The surface that this antibody covered was a patch of strands and adjoining loops, with aromatic side chains lying among charged ones. It belonged to a gliding motility-associated C-terminal domain-containing protein from Cyclobacteriaceae, and our sequence may be just one domain of it.

Here is the target: MIVRVTDRDGNTLDKFFEISRFRQDINEIEVFNTFTPDGDGMNDTWGVPEIRFYRGARVQVFERSGERVFYTEDPDVRWDGTYQGKELPVGTYYWVLELRETGETRRGMLNLIRK

And here is the starting antibody Fv: VH: QVQLVQSGAEVKKPGSSVKVSCKASGGSLGDHRYSWVRQAPGQGLEWMGWIMPIIGLTNYAQKFQGRVIITADESSNTAYMELNSLKSEDTAVYYCAKSLGYDDNNPYKPLGGGMDIWGQGTMVTVSS VL: DIVLTQTPLSLPVSLGDQASISCRSSQSLLNYFGYNYLHWYLQKPGQSPKLLIYKASNRASGVPDRFSGSGSGTDFTLKISRVEAEDLGVYFCSQDVNPDSITFGAGTKLELK

Computed backbone of the complex, before any changes:
């Protein structure tokens, strides 16, 4: 959007305004690779709150046999390391972050640790 | 509605390699676990390995570790299995198979495990 | 590796009979999620295997309700309430409770008397 501002002497200035409601580059999202759902009040959940800045983002977590153990499109929903009422074992899980409108995808590992 | 169409039969000499393709149609390759299973003439089924493109994992049966390479090309919607250092014992029909995947339309359906869609099979004959 | 033992290896039937096939596992197939990772396939002559039952008791899409699976842990059964001509072939059980080592039973041939 271009807005032209004119002063009382007739001089003009064109200003360019970029209106953006959502971020575009999925690679800018920070995704943590570890959490400790052991009830100590520290890092007990995992999530990707930055998806609030992206249109149509979703977050999934898979275990290595292919079961999907977590899904959200809500930036405020976090995973506590359970599935169907059961605590999942310590180990490596796999997160997938996708913009559903473009099909752009990032993936990585997620370490679940308990002390 | 997903279909898996495999490449045609091959005749190979011992010591060579074969690469079998498996093209998915009617769905995305990246949604599921894809296994390679072979069947020697008159014999049972033998799992060789799988790939899960969605999470970027590949796994191989111990027997084939070091001889088999399983890959996927999401742009062509095609999975591949390459078996190196062929022996006469490798004469078999080679199948690709898709495991049951996640279904957003039926969240109560159990997921994973079973191979619900199989390719038509590719006969590989290894003879001198 | 988990060994799956199928019995019988050959099952002669007349059309309309009830049939029952057993698959016994050397280790429990019940995983952390509470699922039995035991699956049943039918392979007709000259065809690829076809999934019938997954996770012990769930019928795959398009499989008639005359097929049922039951069992848990190490002992599993596939039943056919009324055998039809299209049911003839070799039945395999398979497990993937450990995704690093997928195995199959030796097969049960369902054939006419």
């Amino acid at each position: 959007m271009i807005v032209r501002v004119t002063d009382r002497d007739g001089n003009t200035l064109d200003k360019f305004f970029e209106i953006s409601r959502f971020r575009q580059d999925i690679n800018e999202i920070e995704v943590f690779n570890t959490f400790t759902p052991d009830g100590d009040g520290m890092n007990d959940t995992w999530g990707v709150p930055e998806i609030r800045f992206y249109r149509g983002a979703r977050v999934q977590v898979f275990e290595r046999s292919g079961e999907r153990v977590f899904y959200t499109e809500d930036p405020d929903v976090r995973w506590d390391g359970t599935y169907q009422g059961k605590e999942l074992p310590v180990g490596t899980y796999y997160w997938v972050l996708e913009l559903r409108e473009t099909g752009e995808t990032r993936r990585g590992m997620l370490n679940l640790i308990r002390k | 509605q997903v279909q898996l169409v495999q490449s045609g039969a091959e005749v190979k000499k011992p010591g060579s390699s074969v690469k079998v393709s498996c093209k998915a149609s009617g769905g995305s390759l990246g949604d599921h676990r894809y296994s390679w299973v072979r069947q020697a003439p008159g014999q049972g089924l033998e799992w060789m390995g799988w790939i899960m493109p969605i999470i970027g994992l590949t796994n191989y049966a111990q027997k084939f570790q070091g001889r088999v390479i399983i890959t996927a090309d999401e742009s062509s919607n095609t999975a591949y299995m390459e078996l190196n250092s062929l022996k006469s014992e490798d004469t078999a029909v080679y199948y690709c198979a898709k495991s049951l995947g996640y279904d957003d339309n039926n969240p109560y359906k159990p997921l994973g495990g079973g191979m619900d869609i199989w390719g038509q099979g590719t006969m590989v004959t290894v003879s001198s | 590796d988990i060994v799956l033992t199928q019995t019988p290896l050959s099952l002669p039937v007349s059309l309309g009979d009830q049939a029952s096939i057993s698959c016994r596992s050397s280790q429990s197939l019940l995983n952390y999620f509470g699922y039995n990772y035991l699956h049943w396939y039918l392979q007709k002559p000259g065809q690829s295997p076809k999934l019938l039952i997954y996770k012990a008791s769930n019928r795959a899409s398009g499989v008639p309700d005359r097929f049922s699976g039951s069992g848990s842990g190490t002992d599993f059964t596939l039943k056919i309430s009324r055998v039809e001509a299209e049911d003839l072939g070799v039945y395999f059980c398979s497990q993937d409770v450990n995704p690093d080592s997928i195995t199959f039973g030796a097969g049960t041939k369902l054939e006419l008397k």

Every structure and outcome here came from computation, not experiment. Numbering runs sequentially along each chain. Antibody residues carry VH or VL, and the rest are the target's. Each round mutated the working design, our best so far, and was compared with it.

## Round 1: VL Y32D

With VL Y32D, the working design was predicted to be matched as a binder. This CDR-L1 tyrosine had rested against L88 and P89, whereas aspartate found no lasting partner. New contacts elsewhere, including a salt bridge from VH D31 to R68, may have compensated. We kept the tyrosine.

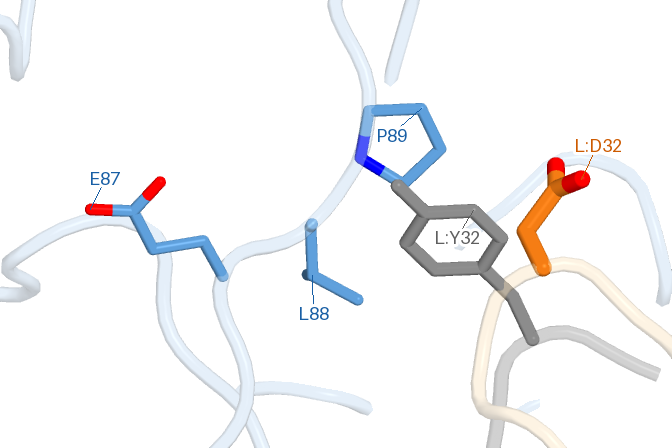
VL Y32D near E87, L88 and P89, with the old side chain gray, the new one orange and target residues blue. These views use one predicted model apiece and draw its polar contacts as dashes; a bond that most other predictions lack is treated as absent in the text.

## Round 2: VH I55S/Y102F

VH I55S/Y102F was likely a major setback. VH I55, in CDR-H2, had lain against F62 and Y94, and VH Y102, in CDR-H3, against R68. The mutant could not be placed reliably on the target. Serine probably suited that aromatic patch poorly, but the lost tyrosine hydroxyl could also have mattered.

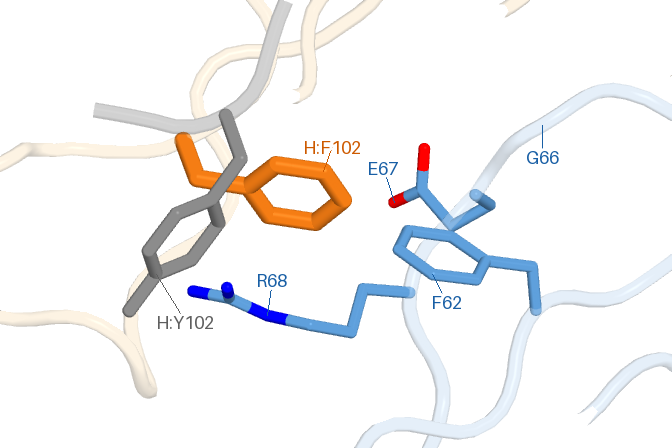
VH Y102F with F62, G66, E67 and R68.

## Round 3: VL F33G/G34Q

VL F33G/G34Q yielded a predicted binder equivalent to the working design. In CDR-L1, the phenylalanine had touched E63, E67, V69, Y83 and L88. Its replacement only grazed K86, while the new glutamine brushed Q84. A hydrogen bond from VL Y32 to E63 and added VH packing perhaps covered the loss. We left this pair behind.

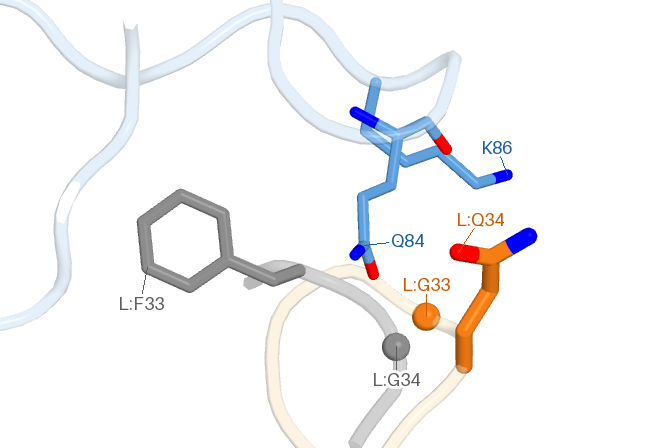
VL F33G/G34Q near Q84 and K86, with the old binder laid onto the new pose.

## Round 4: VH N59Y

Predicted binding after VH N59Y was stronger. This CDR-H2 position only skimmed R64 before and after, so its own contacts explained little. Elsewhere, VH M52 settled against F62, VH P107 against Y71 and VL P99 against R64, while VL D100 lost its salt bridge to R64. The larger ring may have reseated the interface. This became the working design.

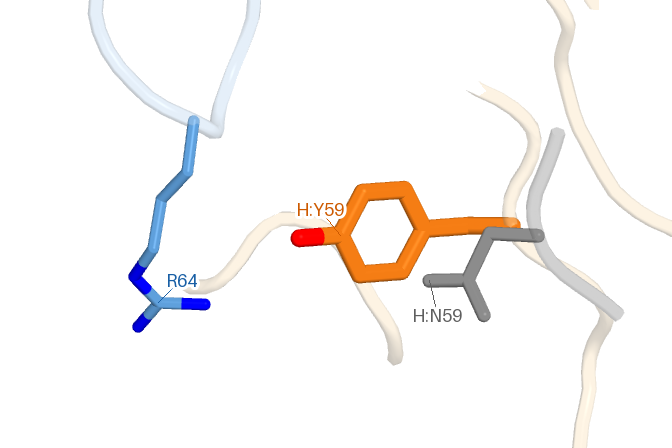
VH N59Y beside R64.

## Round 5: VH S28T/L57I

VH S28T/L57I, the prediction suggested, might make the antibody a more potent binder. VH position 28, in CDR-H1, stayed clear of the target. In CDR-H2, leucine had touched R64 and Y94, and isoleucine kept only Y94. VL Y32 gained hydrogen bonds to K86 and E87, and VH Y59 now bonded to the R64 backbone. The benefit therefore looked indirect, and we carried both mutations forward.

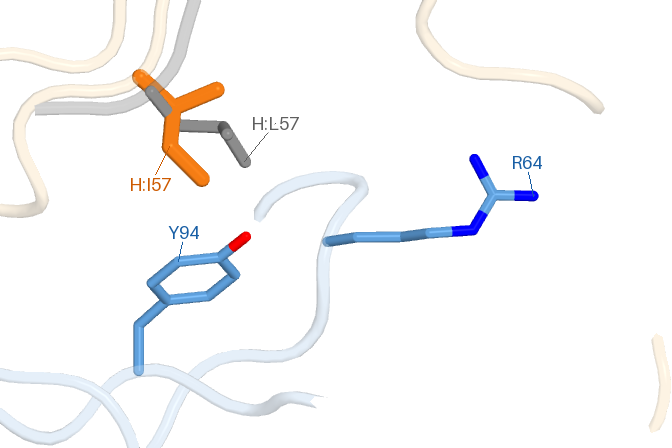
VH L57I with R64 and Y94.

## Round 6: VH D31Y/Y59N

The VH D31Y/Y59N variant was compared with the working design, and its predicted binding was worse. In CDR-H1, aspartate had hardly reached Q60, F62 and R68. Tyrosine lay against Q60 and F62 and hydrogen-bonded to Q60 and E98. The restored asparagine, however, lost the bond to the R64 backbone, although the VL D100 salt bridge returned. We kept neither mutation.

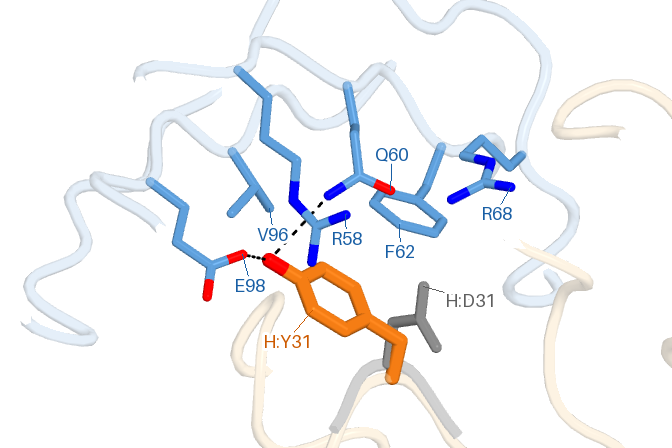
VH D31Y among R58, Q60, F62, R68, V96 and E98.

## Round 7: VH D31Y

With VH D31Y alone, the working design was expected to remain the better binder. The ring made the same new contacts, yet VH Y59 lost its hold on the R64 backbone without being mutated. Fitting the bulky ring may have cost contact elsewhere.

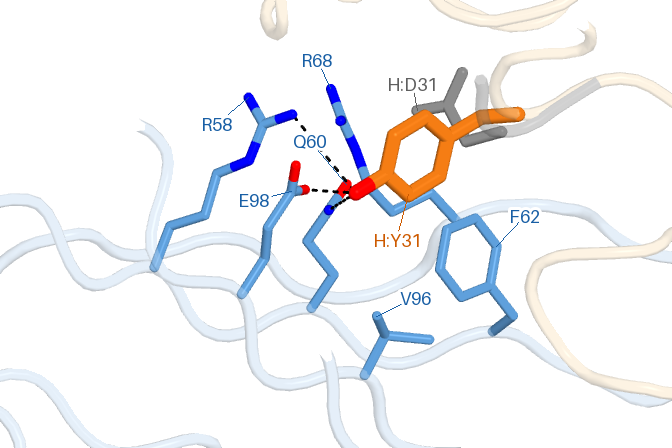
VH D31Y with Q60, F62, E98 and their neighbours.

## Round 8: VH T28S/D31V/I57L

VH T28S/D31V/I57L was likely a large step backward. It undid round 5 and added a valine that made no lasting contact. Leucine still met Y94, but the bonds from VH Y59 to R64 and VL Y32 to K86 disappeared. The reversions and the valine could not be judged separately.

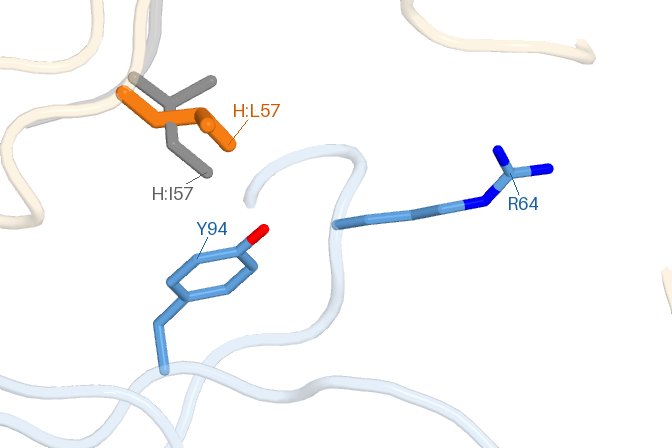
VH I57L beside R64 and Y94.

## Round 9: VH P53T/I54G/I55L

VH P53T/I54G/I55L yielded a much looser predicted binder, with no dependable placement. This stretch of CDR-H2 had held R107 through the backbones of VH P53 and VH I54, while its isoleucines covered V96, F62 and Y94. Losing proline and adding glycine plausibly loosened the loop as well as removing hydrophobic bulk.

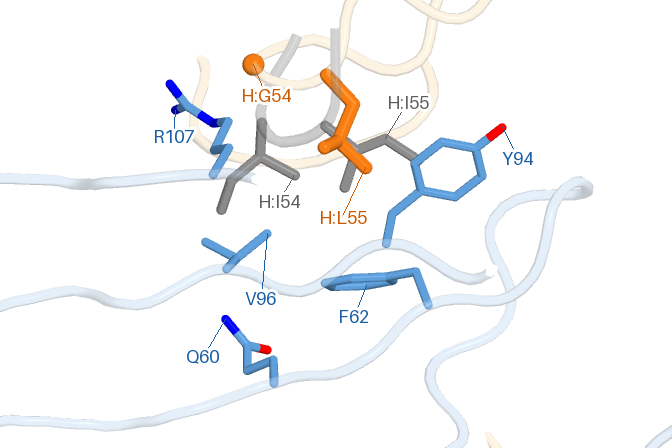
VH I55L/I54G with Q60, F62, Y94, V96 and R107.

## Round 10: VH D31Y/T58I

Computed binding after VH D31Y/T58I was about the same. The tyrosine bonded to E98 and now reached V96 as well as Q60 and F62. VH position 58, in CDR-H2, stayed off the target, though neighbouring VH I57 gained R64. The VH Y59 bond was lost again, perhaps cancelling those gains. The working design stood.

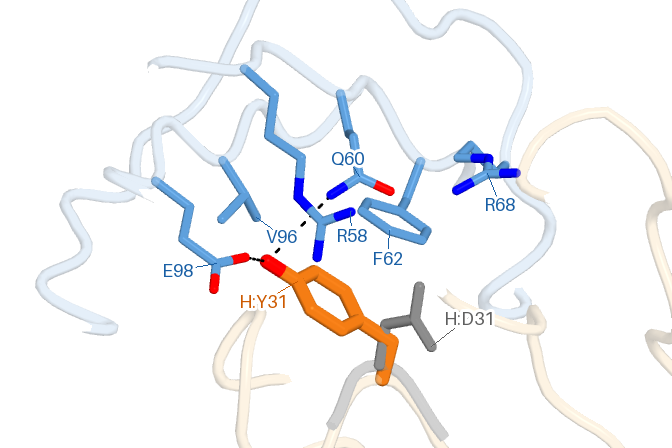
VH D31Y near Q60, F62, V96 and E98.

## Round 11: VH D31Y with VL N58D/D96G

VH D31Y with VL N58D/D96G was predicted to make the antibody a more potent binder. The tyrosine bonded to Q60 and E98 and covered Q60, F62 and V96, and this time the VH Y59 bond survived. Some contacts went, including the VL K55 salt bridge to E67.

Neither VL position, in CDR-L2 and CDR-L3 respectively, had steady target contact before or after. Since the tyrosine alone had been a predicted setback, one or both probably helped indirectly. All three entered the working design.

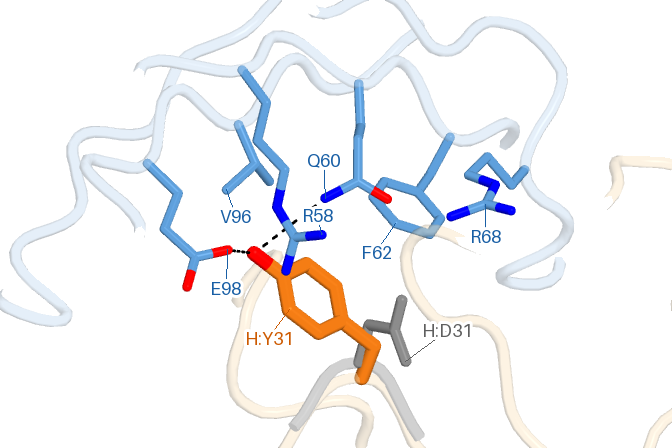
VH D31Y alongside R58, Q60, F62, R68, V96 and E98.

## Round 12: VH N105S

The VH N105S variant came next, and its predicted binding was judged equivalent. Neither small polar side chain engaged the target from this CDR-H3 position, although VH P110 picked up Y83. We kept the asparagine.

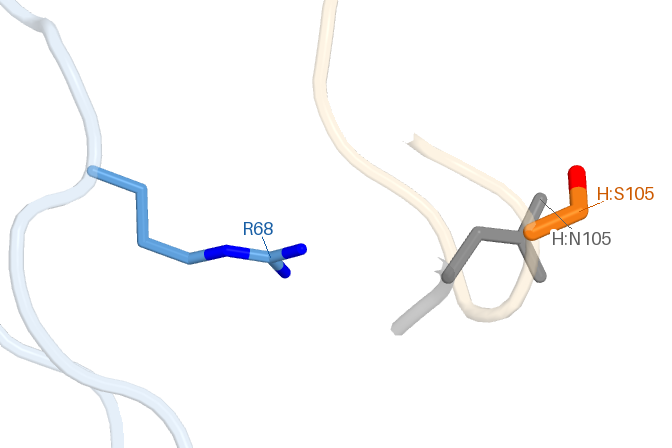
VH N105S near R68.

## Round 13: VH W50R/Y59V

Against VH W50R/Y59V, the working design was predicted to stay ahead. The CDR-H2 tryptophan had rested on S65, whereas arginine only brushed R64 and S65, possibly repelled by the like charge of R64. Valine could not replace the tyrosine's bond to the R64 backbone. The VL D100 salt bridge returned, but VH E74 lost one to R107.

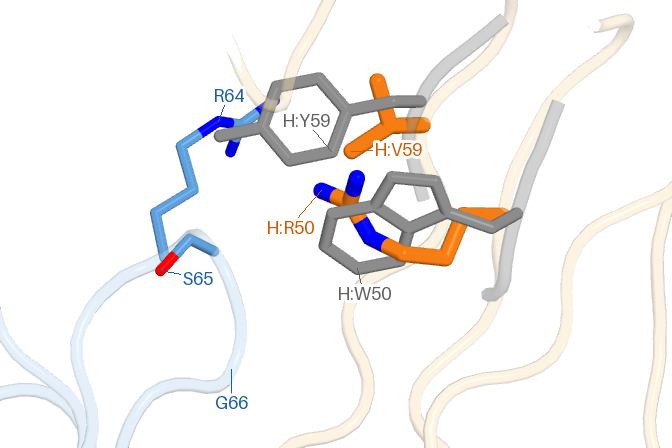
VH W50R/Y59V with R64, S65 and G66.

## Round 14: VH Y102V with VL Y35H

VH Y102V with VL Y35H was likely a severe setback. VH Y102 had by now spanned F62, E67 and R68, and valine gave up E67. In CDR-L1, VL Y35 had both leaned on and bonded to Q84, which the shorter histidine scarcely reached. Either loss of reach could have contributed.

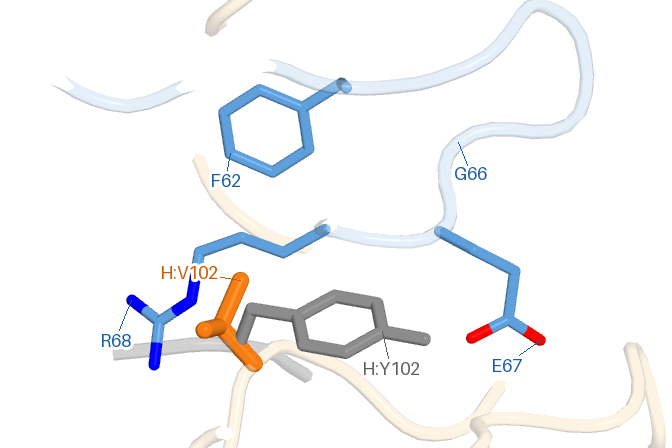
VH Y102V among F62, G66, E67 and R68.

## Round 15: VH Y102T

VH Y102T alone yielded a far looser predicted binder. Threonine kept only R68, while VH Y31 slipped off V96 and VL Y32 let go of K86. Here a single mutation carried the damage, suggesting that the large tyrosine helped seat the wider interface.

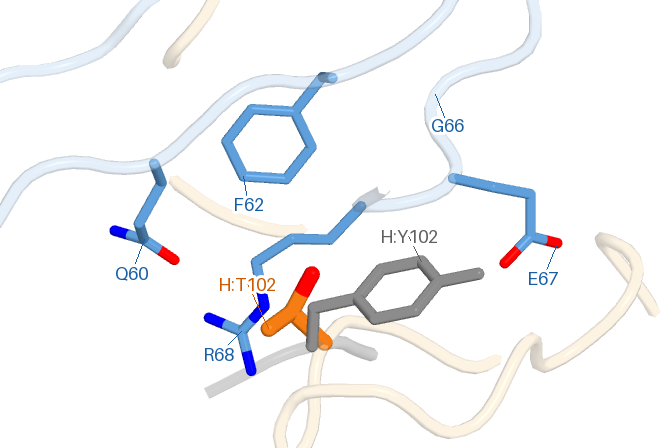
VH Y102T with Q60, F62, G66, E67 and R68.

## Round 16: VH P53L/L111M

Predicted binding after VH P53L/L111M was weaker. In CDR-H3, methionine grazed E67 just as leucine had. In CDR-H2, the backbone bond from VH position 53 to R107 vanished, along with the VH E74 salt bridge. Losing the proline's rigidity was the likelier cause, though it was not tested alone.

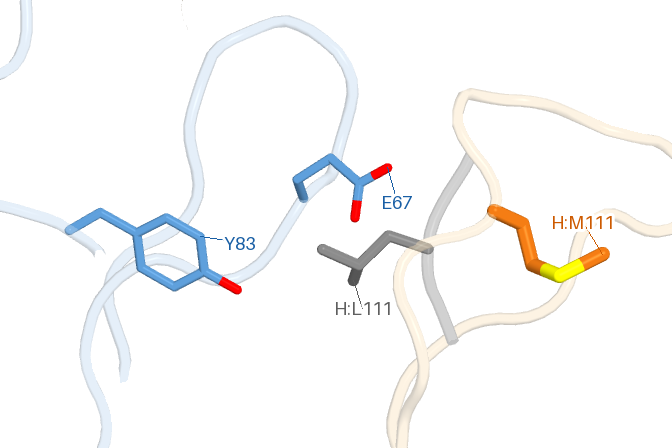
VH L111M near E67 and Y83.

## The design and its target

The best design was the one from round 11, carrying VH S28T/D31Y/L57I/N59Y and VL N58D/D96G. It was predicted to bind far better than the start, with a confidently modelled interface.

Here is its sequence: VH: QVQLVQSGAEVKKPGSSVKVSCKASGGTLGYHRYSWVRQAPGQGLEWMGWIMPIIGITYYAQKFQGRVIITADESSNTAYMELNSLKSEDTAVYYCAKSLGYDDNNPYKPLGGGMDIWGQGTMVTVSS VL: DIVLTQTPLSLPVSLGDQASISCRSSQSLLNYFGYNYLHWYLQKPGQSPKLLIYKASDRASGVPDRFSGSGSGTDFTLKISRVEAEDLGVYFCSQGVNPDSITFGAGTKLELK

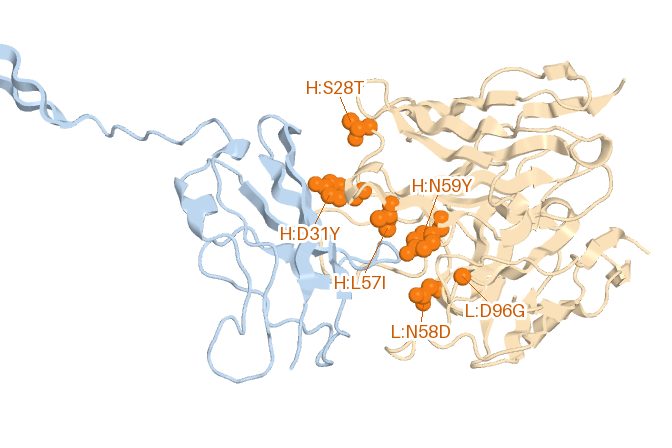
The final complex, with the target pale blue, the binder pale orange and side chains that differ from the start as orange spheres.

So what did this target want? The predictions favored hydrophobic cover over F62, Y94 and V96, supplied by VH M52, I54, I55 and I57. They favored proline at VH 53, with the loop's backbone and framework VH E74 holding R107. Around R64 and S65 they favored aromatic VH W50 and Y59, even at the cost of the VL D100 salt bridge. Most clearly, they favored tyrosine at VH 102, across F62, E67 and R68.

Polar partners completed the modelled interface: VH R33 for the S65 backbone, VH D104 for R58, VL Y35 for Q84 and VL Y37 for E67. Tyrosine at VH 31 could serve both F62 and the polar Q60 and E98, but was favored only alongside the VL mutations.

VL 32 to 34 and VH 105 tolerated the changes tried. The predictions argued against shrinking VH Y102, disrupting VH 53 to 55, or trusting a new local contact without checking what it displaced.